The binder covers a patch of strands and loops on the cyanophage baseplate Pam3 plug gp18 domain-containing protein from Halobacteriales. The middle of this patch is largely hydrophobic, bordered by the target's N-terminus and by a loop rich in polar and charged side chains.

Target sequence: MTVETIPIPTEKAKRKEPIRLETTELDAWPGHRFEIRFDWNGQLDRWVLRLTHVETGREFVRAPACLMREYALDPYVTFVLFDPANQAERVTPENLGDGVELGVFPGPGGGS

Starting design, an 85-residue minibinder: SDSIFDADGNLKKSKEQREQFKKLFKIFKKAIVDEGLVKTKEDFNRLFNEQMKGYSEEERRYFKLHLILDFSKDFPFDAVDLLEQ

Structure prediction before any mutation:
């Protein structure tokens, strides 16, 4: 099992609009769905990331969106924001979905 | 020790760290993609431990994660297993 990436709508990101995504057929944890939200916080000048396991309704993550941080939804999956070009230092409206990608892979003990 | 993250959790690398990681990335890309020298998790761990000697645990975790994210489809084994070691 490899790392999967979740497409992020760049137009909404550039406009600082709320982004709401729901995963489908993940290889990382088959049969489960995860809601992904990005909300721009103008006071903090940052995106806030929220991650929810759909089937249980449990919100695992509500935190600033940072590069190379492991956002664990144990025991299911881990999400990571990363820049494959290794140029960015933070997640911005200009780079979210456009340079900065959202990856997902199995959590500890997942895939067993 | 110097963290690669600032107090707000943003990624922040010194110029020296950027150059060091750029050189390391080229070494690993060549070994993994160009030459196919990493055929097992043990091959990866041997190369990784050799090349990352002297780096902090934070730097090692960051760089290992970076390699996994970039090369997960190039390894002939499940790259995510590297995080459980």
């Amino acid at each position: 099992m490899t790392v999967e990436t979740i497409p992020i709508p760049t137009e909404k990101a550039k406009r600082k609009e709320p982004i709401r995504l729901e995963t489908t057929e993940l290889d990382a944890w088959p049969g489960h769905r995860f809601e992904i939200r990005f909300d721009w916080n103008g006071q903090l000048d940052r995106w806030v990331l929220r991650l929810t396991h759909v089937e249980t309704g449990r919100e695992f993550v509500r935190a600033p969106a940072c590069l190379m941080r492991e956002y664990a939804l144990d025991p299911y999956v881990t999400f990571v924001l990363f820049d494959p070009a290794n140029q960015a230092e933070r997640v911005t409206p200009e780079n979210l979905g456009d340079g900065v990608e959202l990856g997902v892979f199995p959590g500890p003990g997942g895939g067993s | 020790s110097d963290s690669i993250f600032d107090a707000d959790g943003n990624l922040k690398k010194s110029k020296e760290q950027r150059e060091q990681f750029k050189k390391l990335f080229k070494i690993f890309k060549k070994a993994i993609v160009d030459e196919g020298l990493v055929k097992t998790k043990e091959d990866f761990n041997r190369l990784f431990n050799e090349q990352m000697k002297g780096y902090s645990e934070e730097e090692r975790r960051y760089f290992k994660l970076h390699l996994i994210l970039d090369f997960s489809k190039d390894f002939p084994f499940d790259a995510v297993d590297l995080l459980e070691q």

Every structure and binding outcome described here came from computational prediction, and none was measured.

In the starting model, the binder's third helix laid L65 and L69 on a surface formed mainly by target V3, M68, V80, F82 and F105. The binder's N-terminal loop met target R46, E89 and R90, while its fourth helix rested on target F105 and P106.

## Round 1: R61P

With R61P in place, the binder was predicted to fall far short of the starting design. Binder R61, in helix 3, had formed a salt bridge with target E70, and the variant could not be placed reliably on the target. Proline removes the positive charge and also lacks the backbone NH used in helical hydrogen bonding, so either change could have been responsible. Arginine stayed.

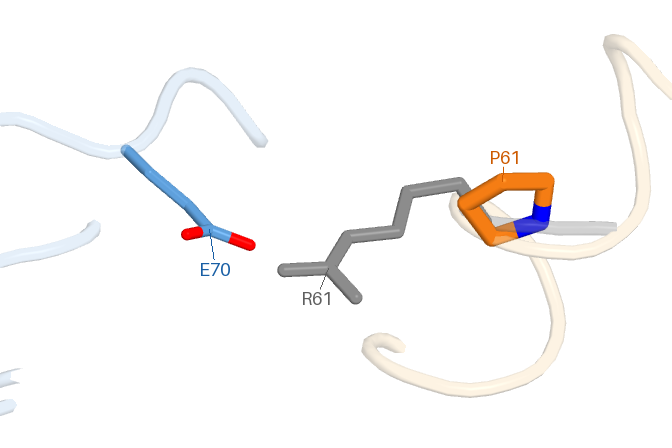
R61P beside target E70, with the old side chain in gray, the new one in orange and target residues in blue. These views use one predicted model apiece and draw its polar contacts as dashes; a bond that most other predictions lack is treated as absent in the text.

## Round 2: K73Y

For K73Y, predicted binding became far worse. Binder K73, also in helix 3, had only grazed target T2, yet the tyrosine variant had no convincing binding mode. A rigid ring may be harder to accommodate there than a flexible lysine, but so slight a contact does not explain the size of the loss. The replacement was dropped.

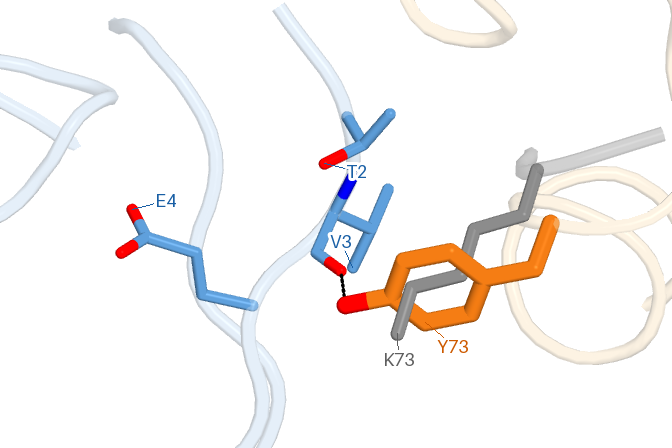
K73Y with target T2, V3 and E4.

## Round 3: D70N

The calculations estimated that D70N strengthened binding. The aspartate in binder helix 3 had scarcely reached target F82 and P84, whereas the asparagine settled against P84. The two side chains are nearly the same size, so a plausible reading is that a neutral amide is easier to hold against nonpolar residues than a carboxylate, which is costly to strip of water. This became the best design so far.

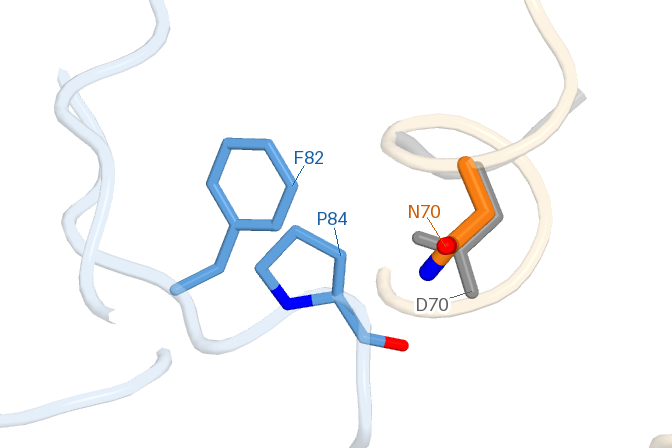
D70N with target F82 and P84.

## Round 4: L65F

When L65F was modeled, the complex was strongly destabilized. The phenylalanine touched the same target residues as the leucine had: M68, E70, V80 and F105. Elsewhere, however, binder R61 lost its salt bridge to target E70, and binder V80 came away from target F105. The larger ring probably crowded a site that leucine already filled, at its neighbors' expense. Leucine was kept.

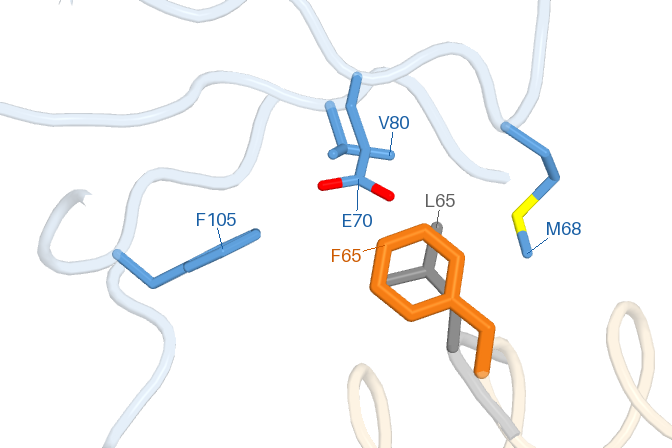
L65F among target M68, E70, V80 and F105.

## Round 5: D8S

The complex bearing D8S was predicted to be about as tight as that of the best design so far. This binder loop position hydrogen-bonded to target R46 through its backbone, and serine preserved the bond, which may be why the side chain mattered little. Binder K13 gained a hydrogen bond to target N86 without evident benefit, and the replacement was not carried forward.

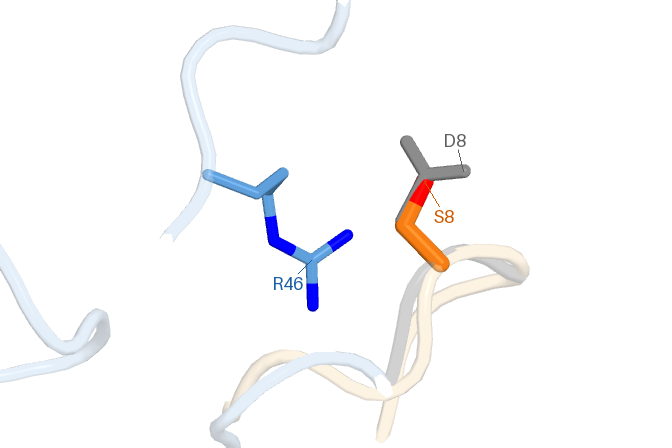
D8S with target R46.

## Round 6: N70S

Carrying N70S, the binder was predicted to underperform the best design so far. Serine still lay against target P84, but the interface shifted. Binder F25 reached target N86, and binder H66 gained contacts with target M68 and the backbone of D83. Meanwhile binder N10 left target R90, and binder L11 lost both its contact with target L67 and its backbone hydrogen bond to target E89. Since serine is also neutral, the asparagine's length or amide group probably mattered as well as its lack of charge. It remained.

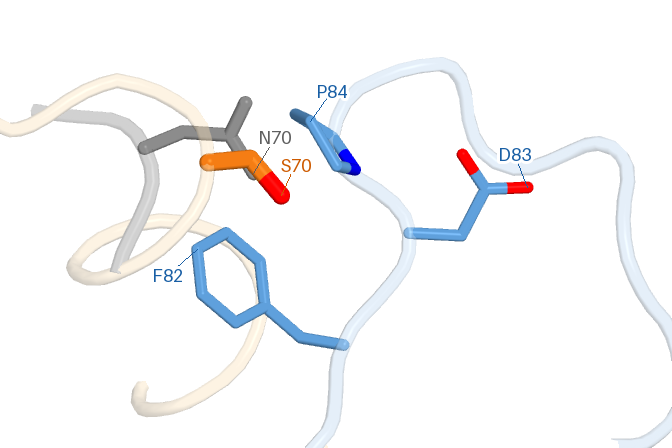
N70S with target F82, D83 and P84.

## Round 7: G9V

In the case of G9V, computed binding deteriorated sharply. The glycine in the binder's N-terminal loop had brushed target C66, and valine found no lasting contact. Its binder neighbors suffered too: D8 lost its hydrogen bond to target R46, N10 its contact with target R90, and L11 its contact with target L67. Glycine can adopt backbone angles that a branched residue resists, and the loop's shape may have depended on that freedom. Glycine was retained.

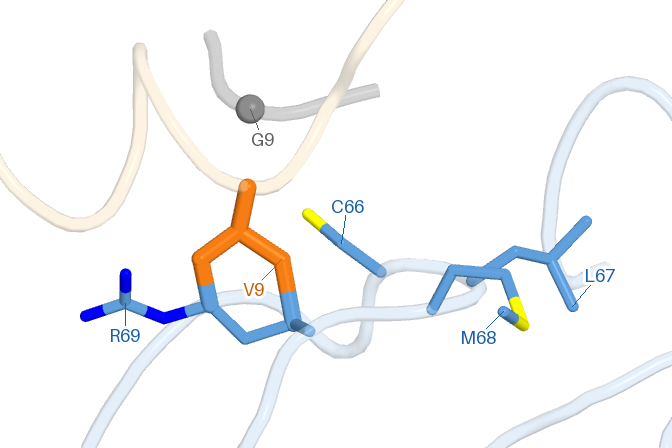
G9V near target C66, L67, M68 and R69, with the old binder laid onto the new pose.

## Round 8: F21H

The modeling indicated that F21H boosted binding. Position 21, in binder helix 1, made only glancing contact with target N86 before and after, although binder K13 gained a hydrogen bond to that residue. A smaller, polar ring may suit the surroundings of an asparagine better. The same K13 bond had appeared with D8S to no advantage, however, so the contacts do not fully explain the gain. F21H joined D70N in the best design so far.

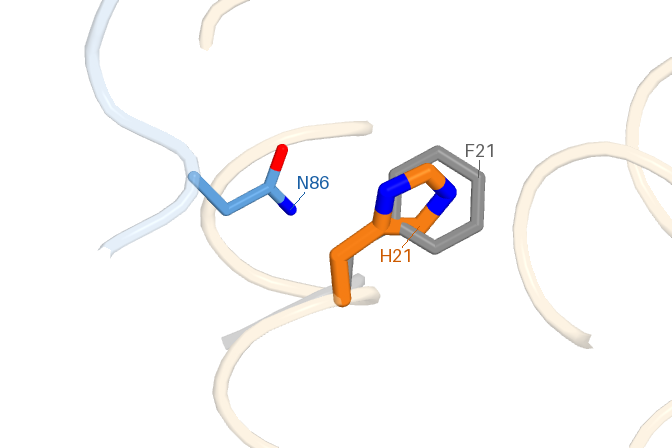
F21H with target N86.

## Round 9: S72T

Once S72T was built into the model, the complex became less stable. Binder S72, in helix 3, had nestled against target T2 and V3 and hydrogen-bonded to the backbone of V3. Threonine kept the interactions with V3 but lost the contact with T2. Its extra methyl group may have fitted poorly so close to the target's backbone, and threonine is also less comfortable in a helix. Serine stayed.

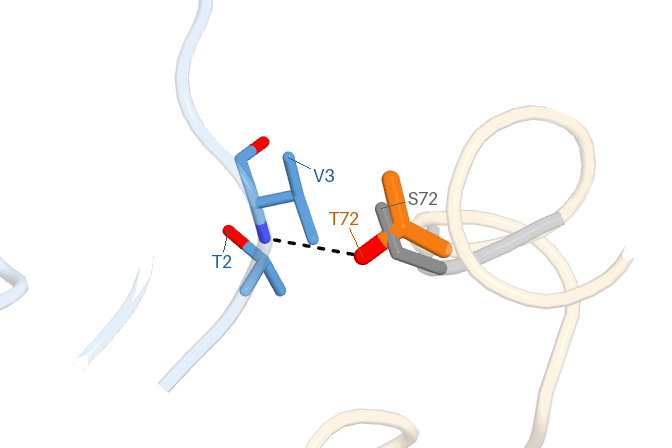
S72T with target T2 and V3.

## Round 10: N10R

The complex with N10R was expected to be far looser than that of the best design so far. In the binder loop, N10 had hydrogen-bonded to target R46 and leaned on target R90, while the variant yielded no dependable arrangement of the two proteins. Placing a long, positive side chain beside these arginines probably caused repulsion, crowding or both. The replacement was discarded.

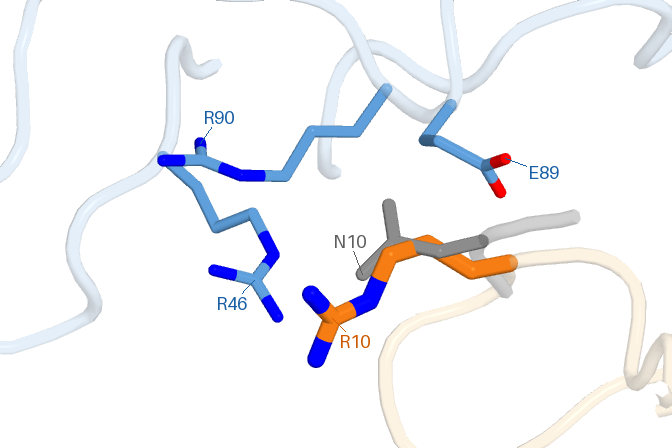
N10R with target R46, E89 and R90.

## Round 11: L69P

With L69P, the binder fared far worse in the prediction than the best design so far. Binder L69 had sat in the hydrophobic center against target V3, M68 and F82, and the variant's position on the target was uncertain. Proline would be expected both to give up much of that packing and to distort helix 3, which carried much of the interface. Leucine remained.

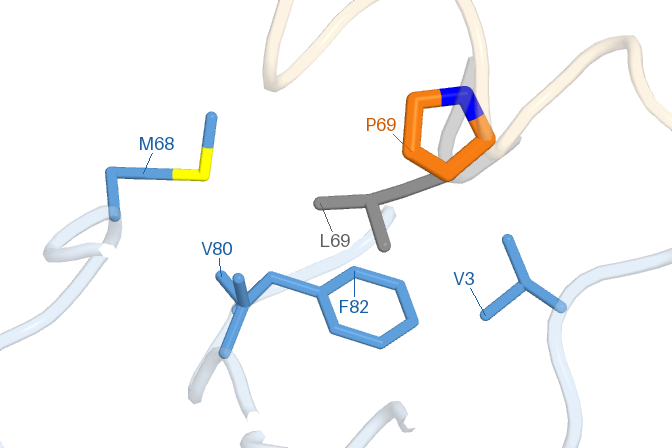
L69P with target V3, M68, V80 and F82, the variant laid onto the earlier design's pose.

## Round 12: D78Y

As for D78Y, predicted binding stayed about where it was. Binder D78, in the loop between helices 3 and 4, had rested on target M1. Tyrosine kept that contact and extended to target P106. The additional surface apparently bought little at this edge of the site, and the aspartate was kept.

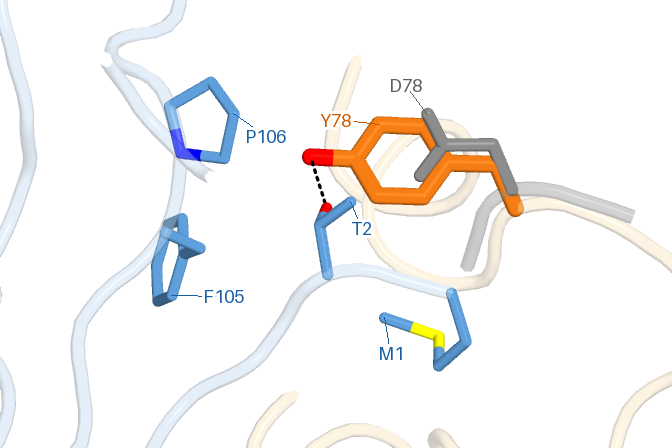
D78Y with target M1, T2, F105 and P106.

## Round 13: D78P

The calculations suggested that D78P diminished binding. Proline only skimmed target M1, and binder V80 in helix 4 lost its contact with target F105. Because tyrosine had been tolerated here, the missing charge was an unlikely cause. More probably, proline constrained the loop and altered how the next helix met the target. It was not adopted.

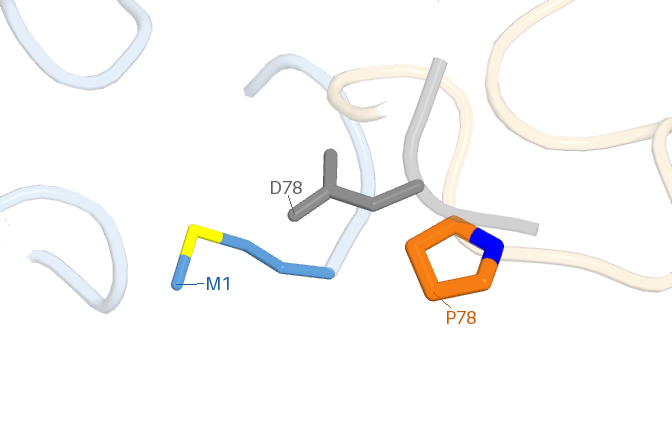
D78P with target M1.

## Round 14: L11V

When L11V was modeled, the complex was stabilized. Valine preserved this binder loop position's packing and backbone-to-backbone hydrogen bond with target E89, while giving up target L67. Binder H21 now hydrogen-bonded to target N86, and binder N70 to the backbone of target P84. In exchange, binder F5 lost contact with target R69, and binder N10 lost its bond to target R46. The shorter side chain may have let the binder seat itself better along the target's polar loop. L11V was carried forward with D70N and F21H.

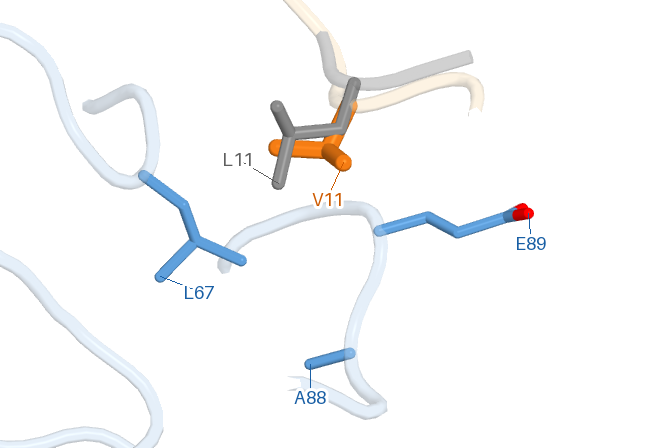
L11V with target L67, A88 and E89.

## Round 15: V11Y

The binder bearing V11Y was predicted to form a much looser complex than the best design so far. The backbone hydrogen bond to target E89 survived, but the packing against that residue did not. Binder F5 also left target M68, and binder H21 lost its bond to target N86. With valine ahead of leucine and tyrosine far behind valine, this position appeared to prefer a compact side chain. Valine stayed.

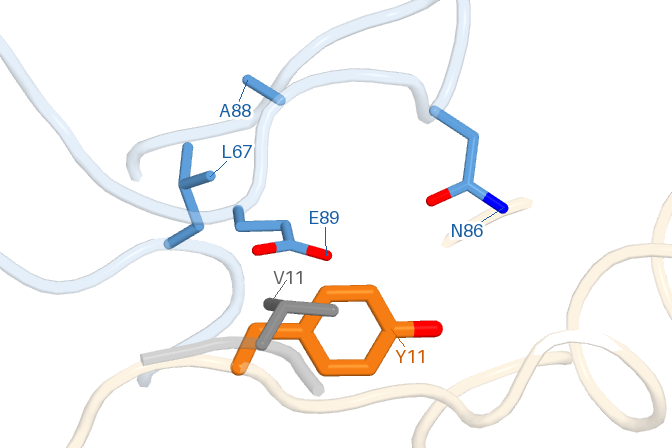
V11Y with target L67, N86, A88 and E89.

## Round 16: L69F

With L69F in place, the binder roughly matched the best design so far in predicted binding. The ring kept target V3 and F82, left M68, and reached target V80, G103 and F105. Binder V11, Y62 and I68 gained packing with target L67, N86 and V3, respectively. Against that, binder L65 lost target V80, and binder S72 lost both target T2 and its hydrogen bond to the V3 backbone. Gains and losses seemed to cancel, and leucine was retained.

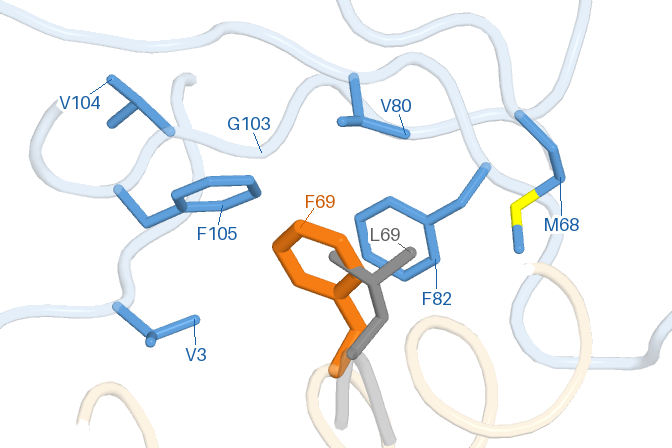
L69F among target V3, M68, V80, F82, G103, V104 and F105.

## The resulting design

The best design overall carried L11V+F21H+D70N. It was predicted to bind far better than the starting design, and its interface was modeled with confidence.

Final sequence: SDSIFDADGNVKKSKEQREQHKKLFKIFKKAIVDEGLVKTKEDFNRLFNEQMKGYSEEERRYFKLHLILNFSKDFPFDAVDLLEQ

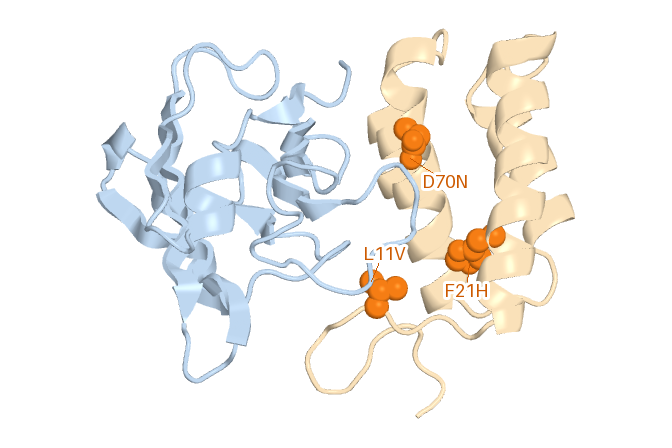
The whole final complex, with the target in pale blue, the binder in pale orange and the side chains of L11V+F21H+D70N as orange spheres.

## What this target wants from a binder

The predictions favored an unbroken helix across the target's hydrophobic center, with binder L65 and L69 together covering target V3, M68, V80, F82 and F105. Position 65 strongly preferred leucine to phenylalanine, whereas 69 accepted either. Along the same binder helix, the favored residues were arginine at 61 to pair with target E70, asparagine at 70 against target P84, serine at 72 beside the backbone of target V3, and lysine over tyrosine at 73. Binder F5 and Y62 on target M68, and binder V80 and L83 on target F105, extended the packing but were never varied.

Along the target's polar loop, the models favored modest size and hydrogen-bonding ability: histidine at binder position 21 facing target N86, and valine at 11 with its backbone paired to target E89. The binder's own N-terminal loop did best with glycine at 9 and asparagine at 10. There was some latitude at binder position 8, which accepted serine, and at 78, which accepted tyrosine.

The predictions argued against proline at binder positions 61, 69 and 78, arginine beside target R46 and R90, and large aromatic rings at binder positions 11, 65 and 73. The predicted gains came from side chains of similar or smaller size around the hydrophobic center, while added bulk was at best neutral.